Interviewer: The target is a SnoaL-like domain-containing protein from Pseudomonadota: MHKIASYNQILESENMTLQLPDVVQAYFAVTNGGDAAQLASCFRSDATVSDERKTYEGTTAIEAWQQEARRAFIYQVQPLHALQGQGRLTVIAHLVGNFPGSPVQLSHVFTLEGGRIRSLEITPC

The starting binder is a nanobody: QLQLVESGGGLVQAGGSMRLSCAASRNIIDFFVGWHRQAPGKQRELVAKIGGTYTYYADSVKGRFTISRDNTKNTVYLQMNSLKVEDTAVYYCAALSSPIRRAYWGQGTQVTVSS

Predicted complex (target, then binder):
């Protein structure tokens, strides 16, 4: 008899072995210790990132966007679980660092095209 | 550019109640907003935070303090009930942008709980 794991058990299990598209895995890996230029390579040349009602368009702007965060705080990002639907991939990630109110969980909504990130929106859960 | 102004602090007897307000200069729906406190000689500590649909409370205030948000007034509140002398501190409002880029702090408001 197979028992369906509880939502909490699924979340804890996926925290250890969460499967994500290669480019999204690369995004989180580079974010945690990578060069901002390598982060931008995860994105399409016309990609967008949304932050504080401001849109960063293209790889040059996205590199600057990441460098600003890295100058401000030291933190690590751990994906917890993901949901796919309607052409969007939503990844809930745990962030811990030297920012006020650490830790937090953030929703990352990706759209992908050609194996690269076309858009990324990050919001509180 | 986000400015935060705390108000509502003052002197209160132990067992009493007090409500702090953190007024923001613009919409803060996309921020984590938290109350932190610093007692003399102590490190600043997170007391409560709100973001998205999530609220968090430090163990020392759970059941006594309630954080809430009124987005039409760009204001976050901390309702403090059953106050204790050890709640005496300067209380600071902080807003953290999403994604993590910037933190904004208010100037603080003193809360003094007398026995």
């Amino acid at each position: 008899m197979h028992k369906i794991a509880s939502y909490n058990q699924i979340l804890e299990s996926e925290n250890m072995t969460l499967q994500l598209p290669d480019v999204v895995q690369a995004y989180f890996a580079v974010t945690n210790g990578g060069d901002a230029a390598q982060l931008a390579s995860c994105f399409r040349s016309d990609a967008t990132v949304s932050d504080e009602r401001k849109t960063y368009e293209g790889t040059t702007a996205i590199e600057a966007w990441q460098q600003e965060a890295r100058r401000a705080f030291i933190y690590q990002v751990q994906p917890l679980h993901a949901l796919q639907g309607q052409g969007r991939l939503t990844v809930i990630a745990h962030l811990v660092g030297n920012f006020p109110g650490s830790p937090v969980q953030l929703s990352h909504v990706f759209t992908l095209e050609g194996g690269r990130i076309r858009s990324l929106e990050i919001t509180p859960c | 550019q986000l400015q935060l102004v705390e108000s509502g602090g003052g002197l209160v007897q132990a067992g009493g109640s007090m409500r702090l307000s953190c007024a923001a200069s613009r919409n803060i729906i996309d921020f984590f907003v938290g109350w932190h406190r610093q007692a003399p000689g102590k490190q600043r500590e997170l007391v409560a935070k709100i973001g998205g649909t999530y609220t968090y409370y430090a163990d020392s205030v759970k059941g006594r303090f309630t954080i809430s948000r009124d987005n039409t007034k760009n204001t976050v509140y901390l309702q403090m009930n059953s106050l204790k002398v050890e709640d005496t501190a300067v209380y600071y409002c902080a807003a953290l942008s999403s994604p993590i880029r910037r933190a904004y702090w208010g100037q603080g408001t003193q809360v003094t709980v007398s026995s």

Both chains are numbered sequentially, without an antibody numbering scheme. Where do they meet?

Designer: Every structure and effect here comes from a computed prediction of the interface, not a measurement. The binder's CDR3 loop sets Ile100 among hydrophobic target residues, including Phe73, Tyr75 and Leu106, while its Arg101 and Arg102 face the target's acidic Asp51, Glu52 and Glu68. CDR2 meets the target's terminal Cys125, and the framework rests against target Pro100. Each mutant is compared with the reference, meaning the best design so far.

Interviewer: What does p.Tyr54Ser do in CDR2?

Designer: It is predicted to stabilize the complex. Binder Tyr54 has no consistent partner, whereas serine hydrogen-bonds to the backbone of target Cys125, and binder Gly52 gains a backbone bond there too. The smaller residue may let the loop settle against the target's chain end. This mutant becomes the reference.

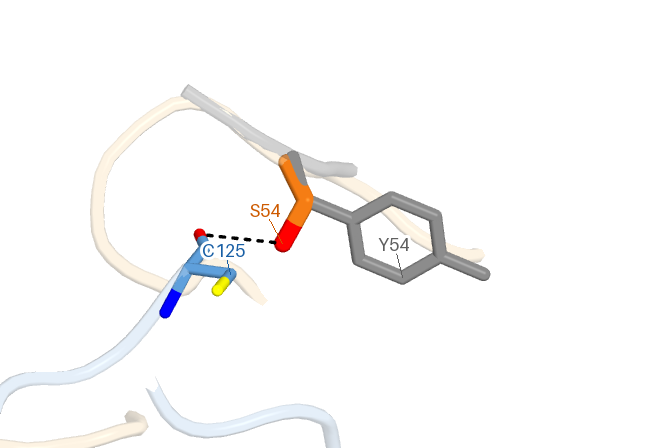
The p.Tyr54Ser substitution, with the old side chain in gray, the new one in orange and target Cys125 in blue. Each close-up shows one of several predicted models, with close polar atoms joined by dashes; a bond that most other predictions lack is treated as absent in the text.

Interviewer: What about p.Gly52Ile in CDR2 with p.Arg101Tyr in CDR3?

Designer: Predicted binding is far weaker. In the reference, binder Gly52 bonds to target Cys125, while binder Arg101 forms salt bridges with target Asp51, Glu52 and Glu68 and a hydrogen bond with target Tyr56. The mutant cannot be placed reliably. Crowding in CDR2 and lost charge in CDR3 are both plausible causes, but this pair cannot separate them.

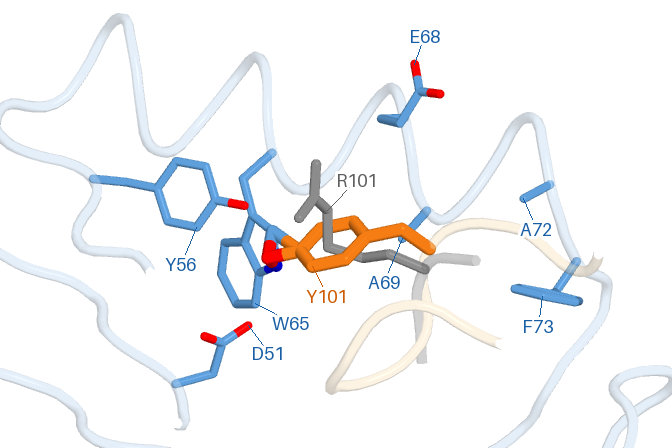
The p.Arg101Tyr substitution, with target Asp51, Tyr56, Trp65 and Glu68.

Interviewer: How does p.Arg102Asn fare, one step along CDR3?

Designer: It is predicted to bind worse. Binder Arg102 pairs with target Glu68, whereas the short, neutral asparagine only grazes target Phe73. Binder Ser98 also loses contact with target Thr123, although binder Ile100 gains target Leu95. These changes alone do not establish the cause.

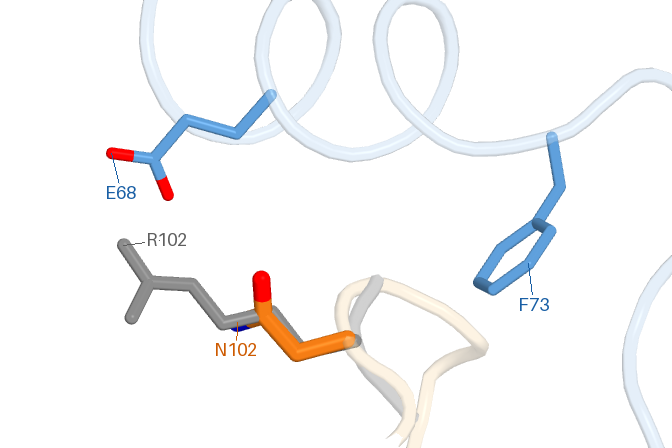
The p.Arg102Asn substitution, with target Glu68 and Phe73.

Interviewer: And p.Arg102Trp at the same position?

Designer: The modelled interaction gets much weaker. A rigid, bulky ring replaces the flexible arginine that reaches target Glu68. It may be hard to accommodate, but the predicted arrangement is too uncertain to show where it goes.

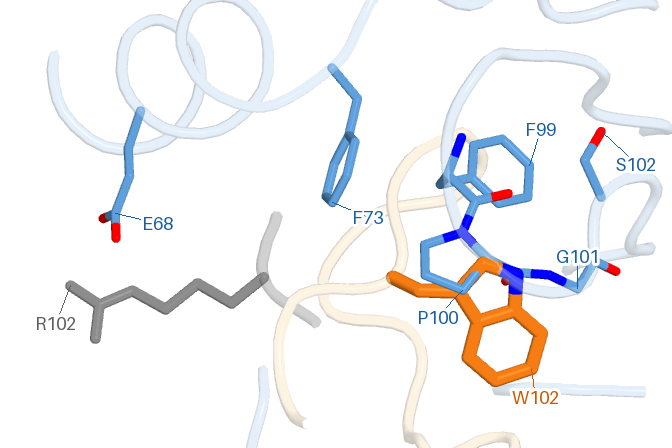
The p.Arg102Trp mutant overlaid on the reference pose, with target Glu68, Phe73, Phe99 and Pro100.

Interviewer: What happens with tryptophan next door, as p.Arg101Trp?

Designer: That is predicted to destabilize the complex greatly, and no dependable binding geometry emerges. Binder Arg101 offers a positive tip to the target's acids and lies along the target helix at Trp65, Glu68 and Ala69. Tryptophan is large but neither charged nor as flexible, which suggests that bulk is not enough here.

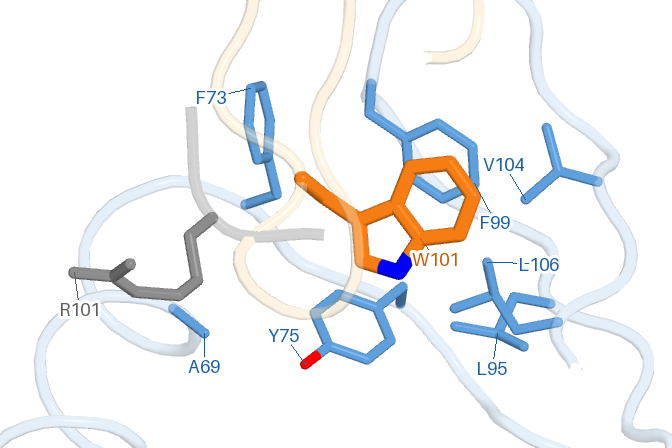
The p.Arg101Trp mutant overlaid on the reference pose, with target Ala69, Phe73, Tyr75 and Leu95.

Interviewer: Suppose p.Ile100Met is combined with p.Arg102Asn.

Designer: The pair is predicted to bind far worse, with no trustworthy placement. In the reference, binder Ile100 nestles against target Phe73, Tyr75, Phe99 and Leu106, and binder Arg102 pairs with target Glu68. The drop exceeds that of asparagine alone, so methionine seems to add harm in this combination, perhaps because its longer, unbranched chain fits the patch less well.

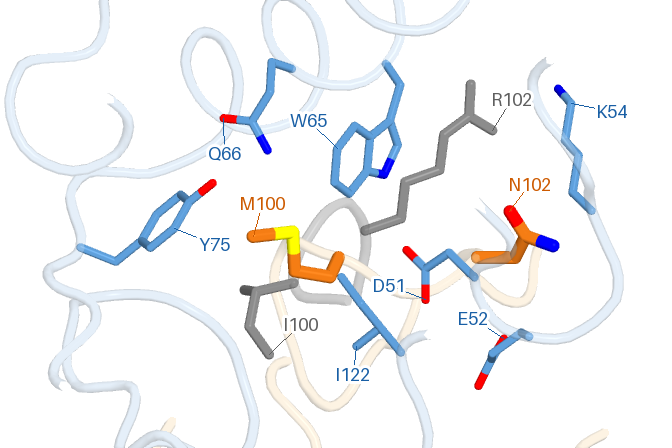
The p.Ile100Met and p.Arg102Asn substitutions, with target Asp51, Glu52, Trp65 and Tyr75.

Interviewer: What does p.Arg102Ser do?

Designer: Predicted binding is about the same, and the reference stays. Like asparagine, serine gives up the salt bridge to target Glu68 and only brushes target Phe73. That bridge therefore appears dispensable, and its loss alone cannot explain why asparagine fares worse.

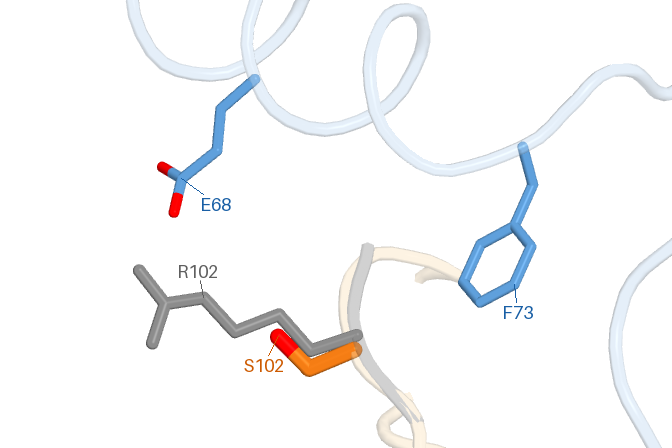
The p.Arg102Ser substitution, with target Glu68 and Phe73.

Interviewer: Over in CDR1, what about p.Phe31Arg?

Designer: Predicted binding becomes much weaker. Binder Phe31 lies against target Glu52, so an arginine might seem a natural partner for that acid. Yet the mutant has no reliable docked position, and the contacts do not explain why. A nearby opposite charge does not guarantee a salt bridge.

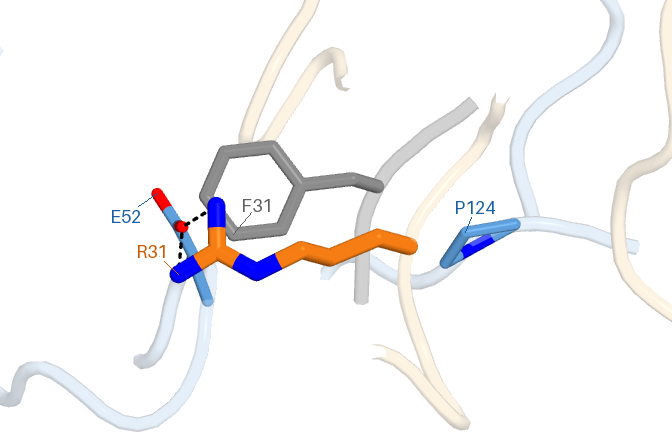
The p.Phe31Arg substitution, with target Glu52 and Pro124.

Interviewer: How do p.Arg102Ser and p.Ala103Leu behave together in CDR3?

Designer: The modelled interaction is essentially unchanged, so neither is kept. Serine again gives up target Glu68, this time skimming target Glu52. Leucine retains alanine's contact with target Pro100 and also reaches target Phe73, but binder Ile100 loses target Leu106. The hydrophobic gain and loss may offset each other.

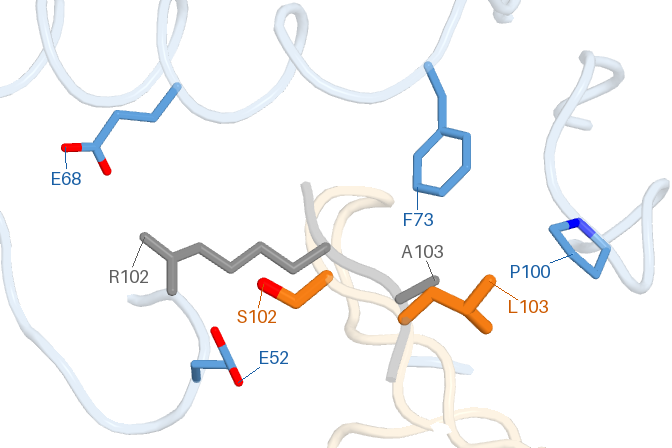
The p.Arg102Ser and p.Ala103Leu substitutions, with target Glu52, Glu68, Phe73 and Pro100.

Interviewer: What is the effect of p.Gly51Phe in CDR2?

Designer: It is predicted to destabilize the complex severely. Binder Gly51 hardly reaches target Cys125, while phenylalanine rests on target Pro124, and some hydrophobic contacts appear elsewhere. However, binder Gly52 and Thr53 lose their backbone-to-backbone bonds with target Cys125, and binder Phe31 leaves target Glu52. The ring probably displaces the loop, at a cost the added packing cannot repay.

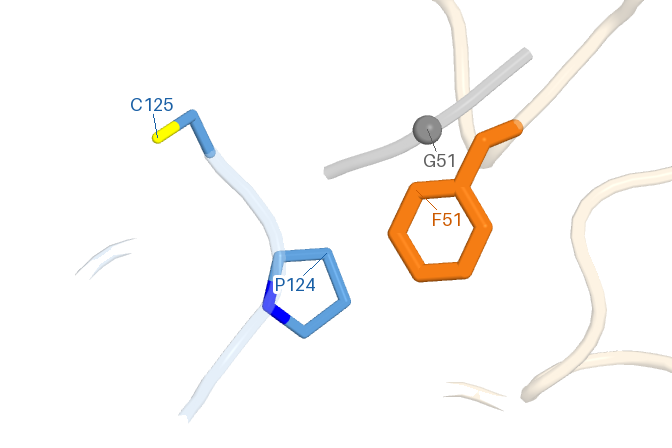
The p.Gly51Phe substitution, with target Pro124 and Cys125.

Interviewer: And p.Gly52Ala in CDR2 with p.Pro99Ser in CDR3?

Designer: This mutant is predicted to bind better. Alanine keeps the backbone bond to target Cys125 and adds contact with target Pro124. Serine trades proline's packing against target Asp51, Trp65 and Ile122 for a hydrogen bond to that aspartate. Binder Ser97 gains a hydrogen bond to target Glu52, which binder Phe31 no longer contacts, and binder Ile100 reaches target Leu95. Either substitution could be responsible, and both join p.Tyr54Ser in the new reference.

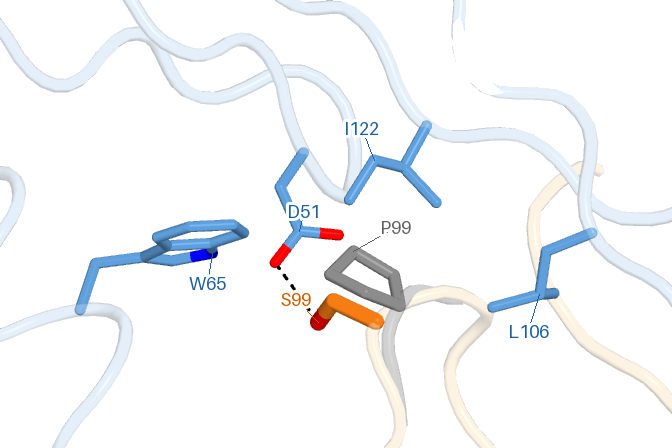
The p.Pro99Ser substitution, with target Asp51, Trp65, Leu106 and Ile122.

Interviewer: What if p.Ala52Gly puts the glycine back?

Designer: Predicted binding holds about level. The contact with target Pro124 goes, while the backbone bond to target Cys125 remains. The methyl group thus seems to matter little, pointing to p.Pro99Ser as the main source of the preceding gain. The reference keeps its alanine.

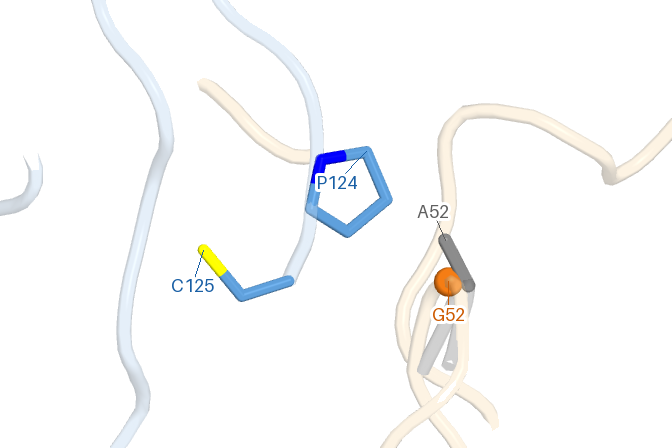
The p.Ala52Gly substitution, with target Pro124 and Cys125.

Interviewer: How does p.Ser99Asn compare?

Designer: It is predicted to bind about equally well, and serine stays. Asparagine leans on target Trp65 instead of hydrogen-bonding to target Asp51, and binder Ala52 loses target Pro124. So that hydrogen bond looks optional. Perhaps what helps is replacing proline's constrained ring with a compact polar residue.

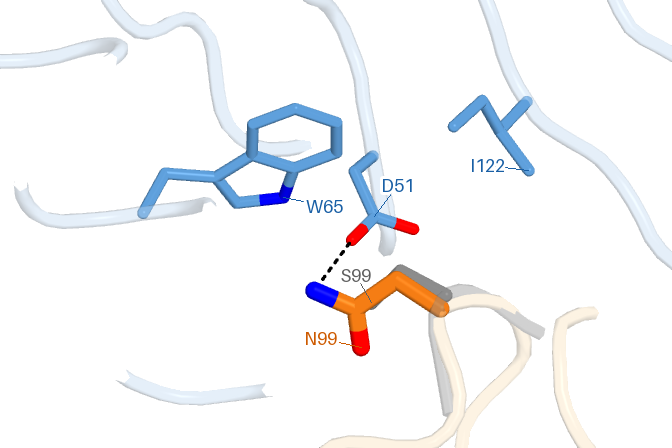
The p.Ser99Asn substitution, with target Asp51, Trp65 and Ile122.

Interviewer: What about p.Tyr56Asp in CDR2 with p.Ser98Ala in CDR3?

Designer: The predicted stability of the complex hardly moves, and neither is carried forward. Binder position 56 has no persistent target contact with either side chain. Alanine sits against target Thr123 and Pro124 just as serine does, suggesting that the hydroxyl is unnecessary. Binder Arg26 comes near the similarly charged target Arg53, without an evident net penalty.

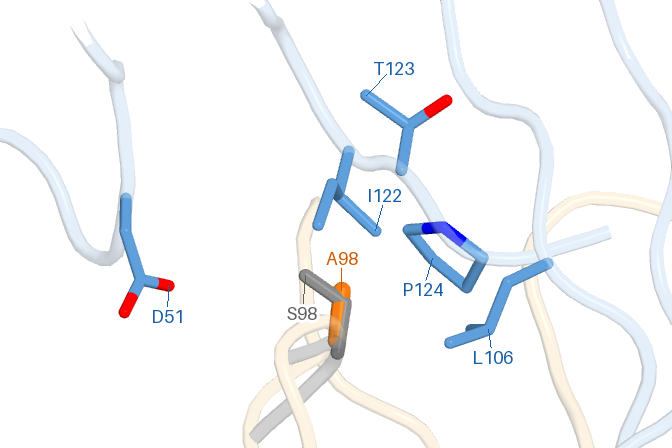
The p.Ser98Ala substitution, with target Ile122, Thr123 and Pro124.

Interviewer: What does p.Arg101Lys do?

Designer: The modelled interaction stays about as strong, and arginine remains in the reference. Lysine keeps the salt bridge to target Glu68, the hydrogen bond to target Tyr56 and packing along target Glu68 and Ala69. It loses target Asp51 and Trp65. A long, flexible, positive side chain appears sufficient even without all of arginine's contacts.

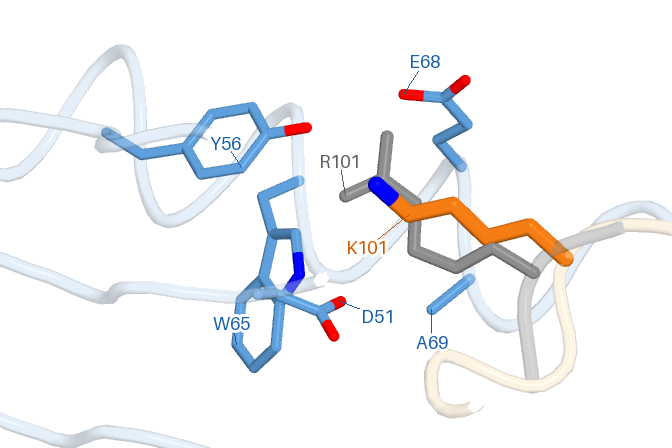
The p.Arg101Lys substitution, with target Asp51, Tyr56, Trp65, Glu68 and Ala69.

Interviewer: And p.Ile100Val together with p.Arg101Tyr?

Designer: Predicted binding is far weaker. Valine loses isoleucine's whole hydrophobic patch and only just reaches target Ala69. Tyrosine rests on that same alanine, with none of arginine's salt bridges or its bond to target Tyr56. Binder Ala103 gains target Phe73, while binder Ala52 loses target Pro124. Both apparent anchors change at once, so neither substitution can take the blame alone.

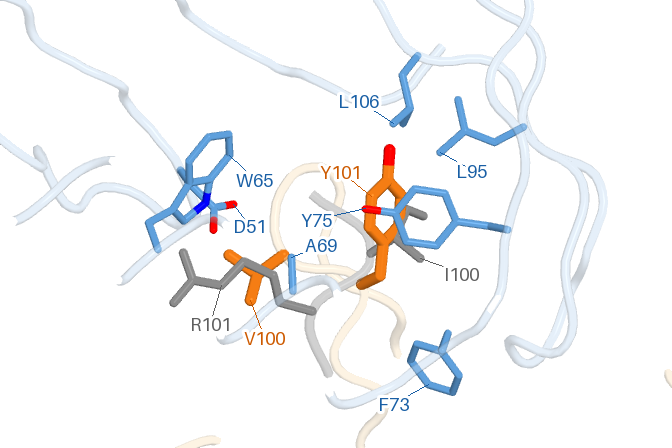
The p.Ile100Val and p.Arg101Tyr substitutions, with target Asp51, Ala69, Phe73, Tyr75 and Leu106.

Interviewer: Which design ranks best overall?

Designer: The one carrying p.Gly52Ala, p.Tyr54Ser and p.Pro99Ser: QLQLVESGGGLVQAGGSMRLSCAASRNIIDFFVGWHRQAPGKQRELVAKIGATSTYYADSVKGRFTISRDNTKNTVYLQMNSLKVEDTAVYYCAALSSSIRRAYWGQGTQVTVSS

It is predicted to bind far better than the starting nanobody, though confidence in its modelled interface is only moderate.

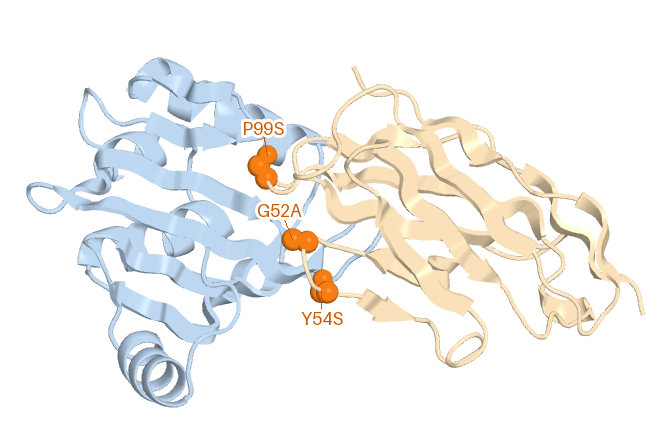
The whole final complex, with the target in pale blue, the binder in pale orange and side chains that differ from the start as orange spheres.

Interviewer: So what does this target want from a binder?

Designer: The predictions favor a hydrophobic anchor beside a positive one in CDR3. Binder Ile100 fits against target Phe73, Tyr75, Leu95, Phe99 and Leu106, and arginine or lysine at binder position 101 reaches target Glu68 and Tyr56. Serine or asparagine suits binder position 99, while arginine or serine suits 102.

In CDR2, they favor small residues that allow backbone bonds to target Cys125: glycine at binder position 51, glycine or alanine at 52, and serine at 54. Further support comes from binder Phe32 against target Val104, Leu106 and Pro124, binder Lys49 bonding to the target backbone, and binder Trp105 against target Pro100, although no mutant probes these.

The predictions disfavor aromatic residues at binder positions 51, 101 and 102, asparagine at 102 and arginine at 31. Replacing binder Ile100 also looks risky, though that evidence comes only from paired substitutions.